# Changing an antibody against a Streptomyces anti-sigma factor antagonist

The target is an anti-sigma factor antagonist from Streptomyces, possibly a single domain of the full protein. The site is mostly helical, with adjoining loops, and mixes charged and hydrophobic side chains.

Target sequence: MNPLAARGPHRVTLATRADCTVITLTGDMDLDHVGPLRTALQEACAAPTAPERVVIDLSRLDFCDSAGLNALLHARSLCEQHRRTLTLTDPGPQFYRLLRITGTDALFDLSYPGTPDGSPDAAR

The binder is an antibody Fv, with this starting sequence: VH: EVQLVQSGAEVKKPGSSVKVSCKASGGTLEYSKDSWVRQAPGQGLEWMGGIVLDYNMLNYAQKFQGRVTITADESTSTAYMELSSLRSEDTAVYYCARDYVDDSLRLDLSWGQGTLVTVSS VL: NFMLTQPHSVSESPGKTVTISCTRSSGSISGNHVYWYQQRPGSAPTTVIYRDNERPSGVPDRFSGSIDSSSNSASLTISGLKTEDEADYYCQSIDVENLQEVFGGGTKLTVL

Numbering runs sequentially along each chain rather than following an antibody scheme. All structures and effects here are a structural model's predictions, plausible but untested by experiment. Each mutant is made from and compared with the best design so far, called the template.

## Heavy-chain N56G

Problem: What does heavy-chain N56G do in CDR-H2?

Solution: Predicted affinity is lower, so the template stays. Glycine keeps the backbone hydrogen bond to target S66, but cannot replace asparagine's packing and hydrogen bond with target D65. Neighboring heavy-chain Y55 also loses its contact with that aspartate, suggesting that the amide helps seat the loop.

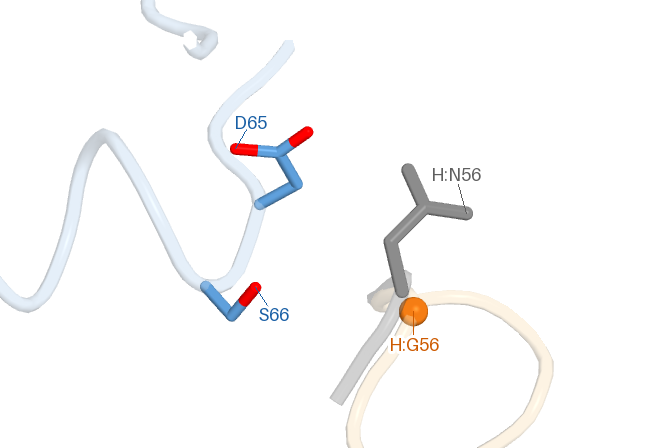
Heavy-chain N56G, with the old side chain in gray, the new residue in orange, and target D65 and S66 in blue. Only one of the repeated predictions is pictured each time, with dashes for its possible hydrogen bonds; the description keeps to bonds found in a majority of the models.

## Heavy-chain Y100S, D102L and D103E

Problem: How does CDR-H3 respond to heavy-chain Y100S, D102L and D103E?

Solution: Predicted affinity hardly moves, and none is kept. The first two positions only graze the target to begin with. Glutamate preserves the charge of heavy-chain D103 but loses its salt bridge to target R97, so that bridge appears dispensable.

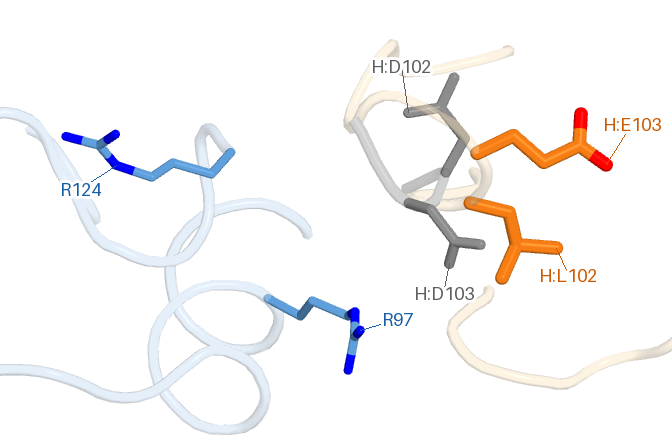
Heavy-chain D103E and D102L with target R97 and R124.

## Heavy-chain V101A and D108S, light-chain N32K

Problem: What follows from heavy-chain V101A and D108S plus light-chain N32K?

Solution: The predicted effect is neutral, leaving the template in place. In CDR-H3, alanine gives up valine's contacts with target R97, R100 and I101. Neither other new residue engages the target, but light-chain V96 gains packing against target G103, which may offset the losses.

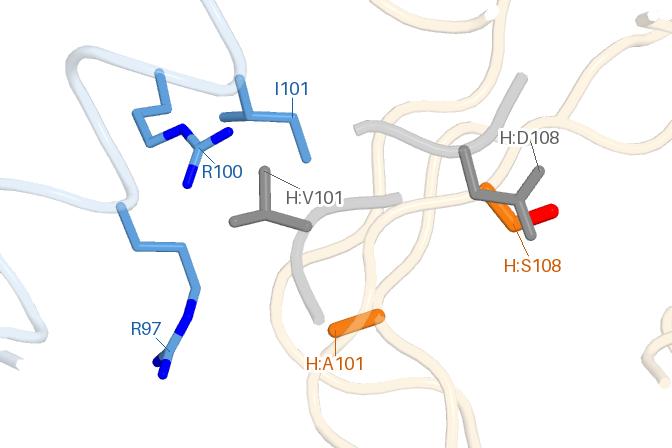
Heavy-chain V101A and D108S with target R97, R100 and I101.

## Light-chain G31L

Problem: What happens when light-chain G31L adds a side chain to CDR-L1?

Solution: By the model, this mutant is about as likely to bind, and it is set aside. Leucine makes a hydrophobic contact with target L107, which glycine only brushes. Elsewhere, polar contacts with target R97 and R100 disappear, perhaps cancelling the gain.

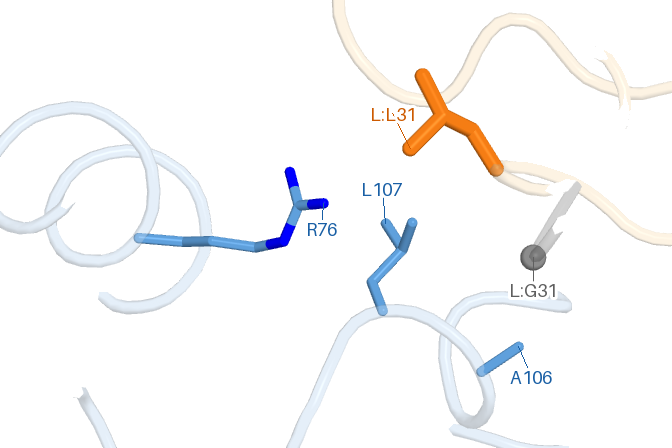
Light-chain G31L with target R76, A106 and L107.

## Heavy-chain D102Q

Problem: Does removing a CDR-H3 charge through heavy-chain D102Q matter?

Solution: Expected affinity stays level, so aspartate remains. The old residue skims target R97 and the new one skims target R124. Neither is firmly engaged, which probably explains the tolerance.

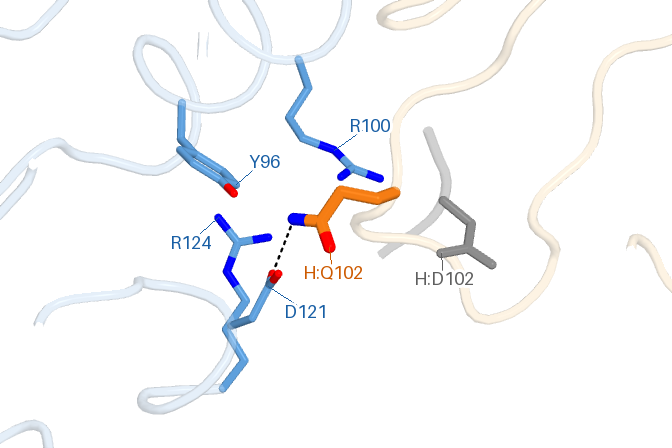
Heavy-chain D102Q, with the old binder laid onto the new pose, beside target Y96, R100, D121 and R124.

## Heavy-chain S32L, D103Q and L105V

Problem: How do heavy-chain S32L, D103Q and L105V fare together?

Solution: The predicted effect is strongly negative, and they are dropped. In the template, heavy-chain S32 lies near target I101, heavy-chain D103 pairs with target R97, and heavy-chain L105 contacts target Y96 and R100. The mutant cannot be placed reliably, so crowding by the new CDR-H1 leucine is only one possible cause.

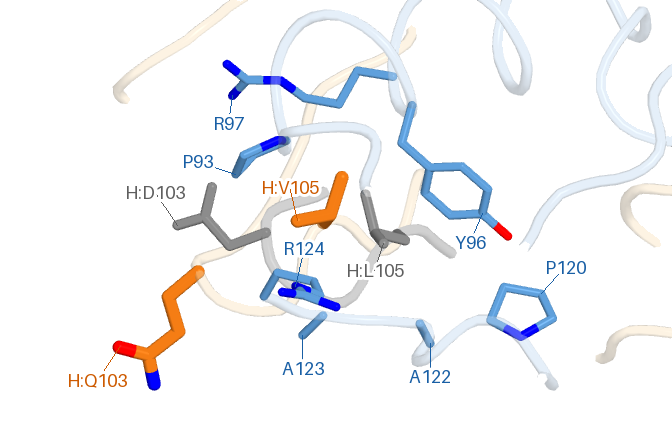
Heavy-chain L105V and D103Q with target residues including P93, Y96 and R97.

## Heavy-chain Y55D and L107Y, light-chain L99I

Problem: What comes of heavy-chain Y55D and L107Y with light-chain L99I?

Solution: The model finds this mutant far less likely to bind, and the template stands. Heavy-chain Y55, in CDR-H2, rests against target D65, Q94, L98 and I101, whereas both leucines are peripheral. Aspartate would remove that aromatic surface and put a negative charge near target D65. It is the natural suspect, but it is not tested alone and the mutant has no dependable pose.

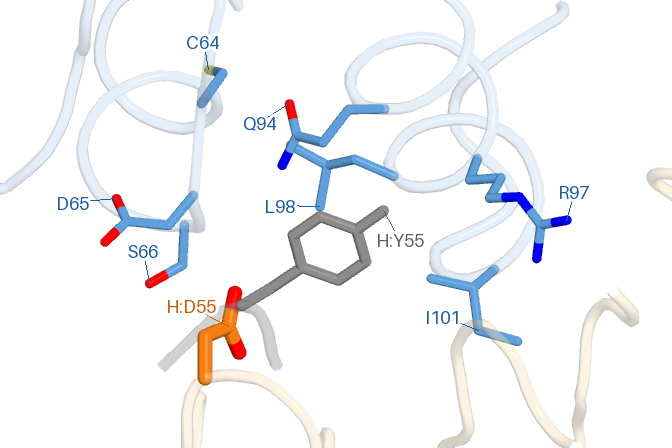
Heavy-chain Y55D, laid onto the template's pose, with target residues including D65, Q94, L98 and I101.

## Heavy-chain Y31D, light-chain H33Y and D52N

Problem: What is the effect of heavy-chain Y31D alongside light-chain H33Y and D52N?

Solution: Predicted affinity is similar, and the set is not adopted. The CDR-H1 aspartate trades packing against target R97 for a salt bridge. Light-chain Y33 spreads across target G103, D105 and A106, while light-chain position 52 stays out of contact. Heavy-chain Y55 loses its hydrogen bonds to the backbone of target Q94 and L98, so gains and losses may balance.

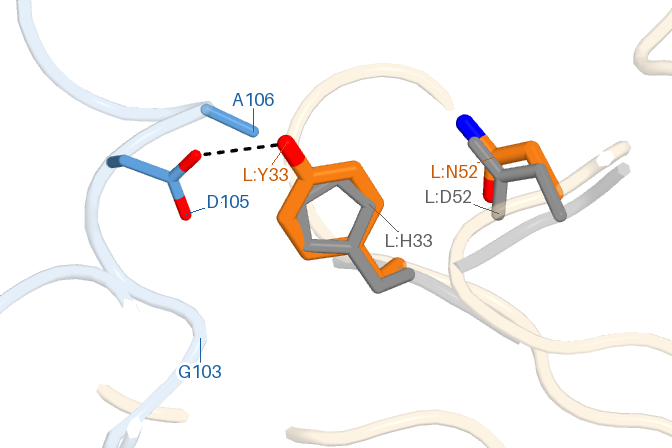
Light-chain H33Y and D52N with target G103, D105 and A106.

## Light-chain H33Y

Problem: What does light-chain H33Y do alone?

Solution: It is expected to enhance affinity, and this mutant becomes the template. Like histidine, the CDR-L1 tyrosine lies against target G103 and hydrogen-bonds to target D105, but it also packs against that aspartate. The larger ring probably helps by covering more surface while retaining a hydrogen-bond donor.

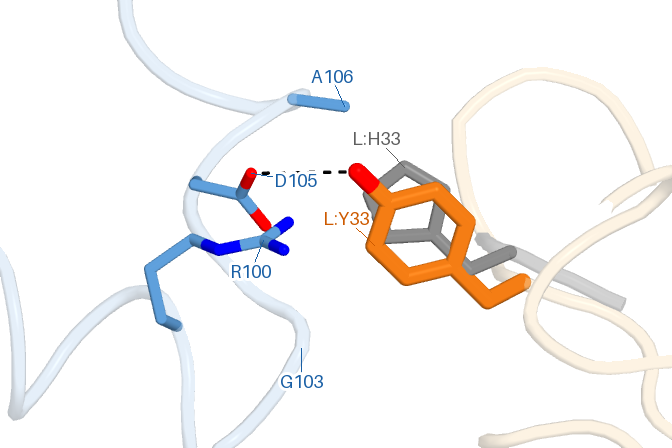
Light-chain H33Y with target R100, G103, D105 and A106.

## Heavy-chain K33L, D54F and L105F

Problem: How does the interface take heavy-chain K33L, D54F and L105F?

Solution: Predicted affinity is much lower, and all three are discarded. In the template, the lysine lies against target I101, the aspartate grazes target F63, and the leucine contacts target Y96 and R100. The more hydrophobic mutant has no trustworthy pose, so its contacts cannot tell us which change is responsible.

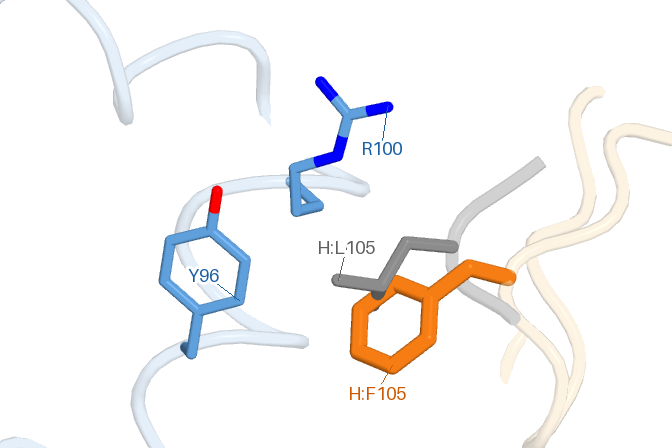
Heavy-chain L105F, laid onto the template's pose, with target Y96 and R100.

## Heavy-chain Y31D and N56G, light-chain E97D

Problem: What results from heavy-chain Y31D and N56G plus light-chain E97D?

Solution: The combination is expected to reduce affinity and is not kept. Heavy-chain D31 forms a salt bridge with target R97, while the shortened CDR-L3 acid still only brushes target S77. Glycine again forfeits the hydrogen bond to target D65, consistent with its result alone, though the other changes may contribute.

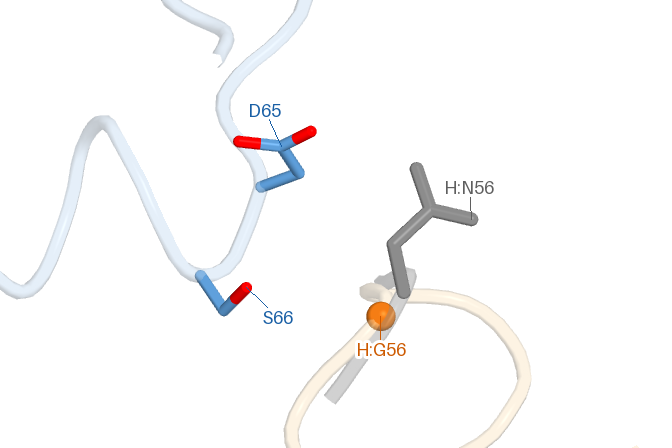
Heavy-chain N56G with target D65 and S66.

## Heavy-chain V101A

Problem: What does heavy-chain V101A do by itself?

Solution: The predicted effect is neutral, so the template keeps valine. Alanine still reaches target I101 and also meets target R97, while heavy-chain L105 loses a backbone hydrogen bond to target R100. Valine's extra bulk seems unnecessary.

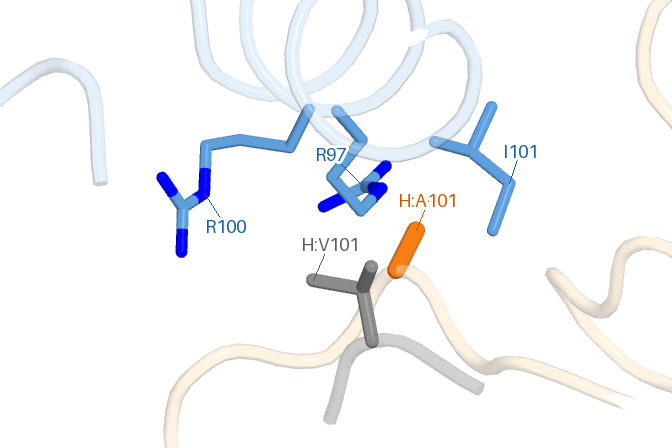
Heavy-chain V101A with target R97, R100 and I101.

## Heavy-chain Y31D, light-chain G31S and E97D

Problem: How does heavy-chain Y31D combine with light-chain G31S and E97D?

Solution: By the model, binding is far less likely, and the template is retained. Heavy-chain D31 packs and forms a salt bridge with target R97, while the light-chain positions make little contact before or after. Heavy-chain Y55 loses its hydrogen bond to the target L98 backbone, but it does so in the neutral Y31D combination too. The contacts do not explain so large a drop.

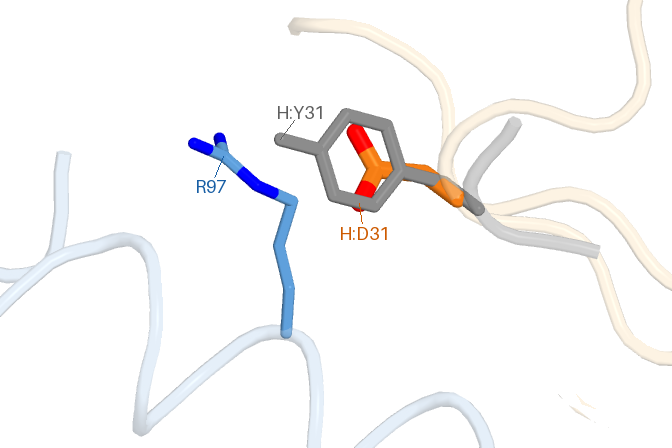
Heavy-chain Y31D with target R97.

## Light-chain R51Q

Problem: What happens when light-chain R51Q removes a charge from CDR-L2?

Solution: Predicted affinity is essentially unchanged, and arginine stays. Both residues hydrogen-bond to the backbone of target R100. Glutamine replaces the repulsion from that positive side chain with a hydrogen bond, but sacrifices the salt bridge to target D105, apparently an even trade.

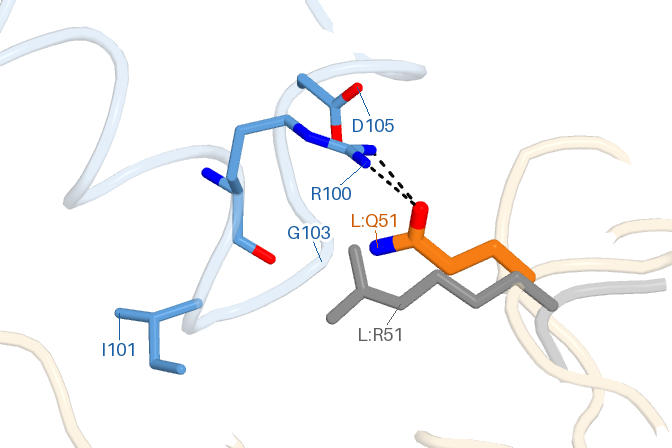
Light-chain R51Q with target R100, I101, G103 and D105.

## Heavy-chain V101A, light-chain G31I and N32T

Problem: What do heavy-chain V101A and light-chain G31I and N32T do together?

Solution: Predicted affinity is higher, and all three enter the template. In CDR-L1, isoleucine packs against target L107, and threonine hydrogen-bonds to the target G103 backbone, where asparagine had no lasting contact. The alanine touches target R97 and I101.

Other contacts rearrange. Heavy-chain K33 and Y55 and light-chain Y33 gain hydrogen bonds, while heavy-chain L105 disengages and light-chain R51 loses its salt bridge. Since heavy-chain V101A alone is neutral, a closer CDR-L1 fit is a plausible explanation. However, neither light-chain change is isolated, and the earlier light-chain G31L reaches the same leucine without a predicted gain.

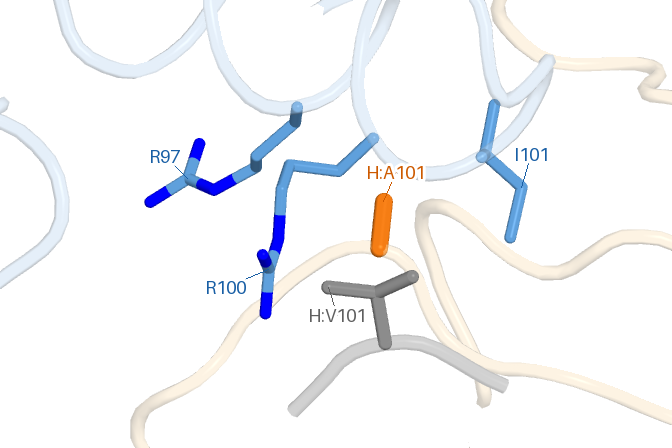
Heavy-chain V101A with target R97, R100 and I101.

## Heavy-chain D99M

Problem: How does heavy-chain D99M play out in CDR-H3?

Solution: It is expected to reduce affinity sharply, so aspartate stays. Both residues pack against target I101, and methionine might seem the more natural partner for isoleucine. Yet the pose shifts, and heavy-chain Y55 loses its backbone hydrogen bonds to target S66 and its packing against target Q94. The longer side chain may displace the antibody, at a cost that new contacts elsewhere do not repay.

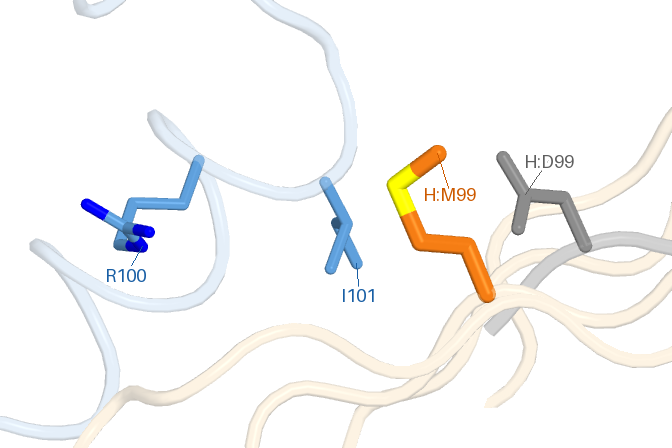
Heavy-chain D99M with target R100 and I101.

## Heavy-chain L105F

Problem: What does heavy-chain L105F do on its own?

Solution: Modelled affinity is about the same, and leucine is retained. Neither residue holds a contact with the target in this template, which probably explains the tolerance. That does not clear phenylalanine in the earlier triple mutant, whose template still used this position.

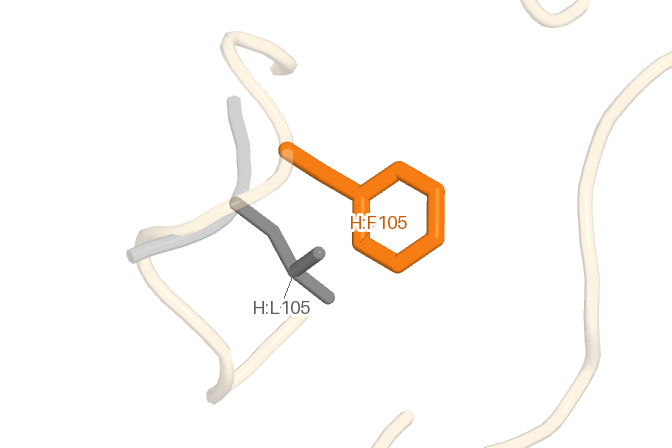
Heavy-chain L105F, with no target residue close enough to draw.

## The resulting design

The best design carries heavy-chain V101A and light-chain G31I, N32T and H33Y. Its predicted affinity is much higher than the starting antibody's, with moderate confidence in the modelled interface.

Final sequence: VH: EVQLVQSGAEVKKPGSSVKVSCKASGGTLEYSKDSWVRQAPGQGLEWMGGIVLDYNMLNYAQKFQGRVTITADESTSTAYMELSSLRSEDTAVYYCARDYADDSLRLDLSWGQGTLVTVSS VL: NFMLTQPHSVSESPGKTVTISCTRSSGSISITYVYWYQQRPGSAPTTVIYRDNERPSGVPDRFSGSIDSSSNSASLTISGLKTEDEADYYCQSIDVENLQEVFGGGTKLTVL

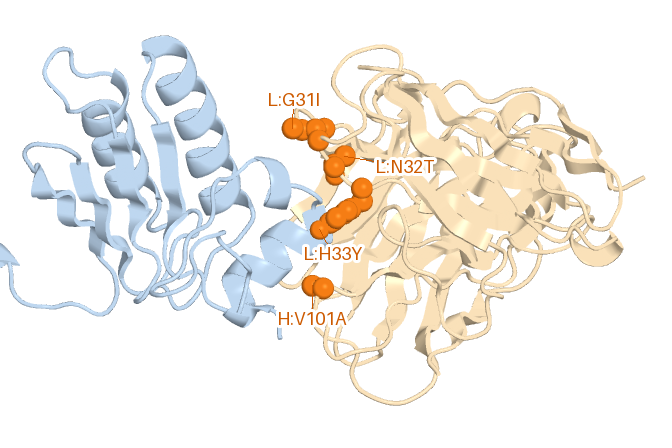
The whole final complex, with the target in pale blue, the binder in pale orange, and side chains that differ from the start as orange spheres.

## What this target wants from a binder

The predictions favor an anchor in CDR-H2. Aromatic heavy-chain Y55 spans target D65, Q94, R97, L98 and I101, the amide of heavy-chain N56 hydrogen-bonds to target D65, and heavy-chain M57 covers target S66 and T102. Around target I101, they favor keeping heavy-chain K33 and D99, with a small hydrophobic residue at heavy-chain position 101.

Along target G103 to L107, the favored CDR-L1 combines hydrophobic light-chain I31, hydrogen-bonding T32 and aromatic Y33. Of these, only the tyrosine shows a predicted benefit in isolation.

The clearest changes to avoid are glycine at heavy-chain position 56 and methionine at heavy-chain position 99. Aspartate at heavy-chain position 31 or 55 also looks risky, although that evidence comes from combinations. Salt bridges to target R97 are a poor guide to predicted affinity. Overall, the predictions favor extending the light-chain contact while leaving the heavy-chain anchor seated.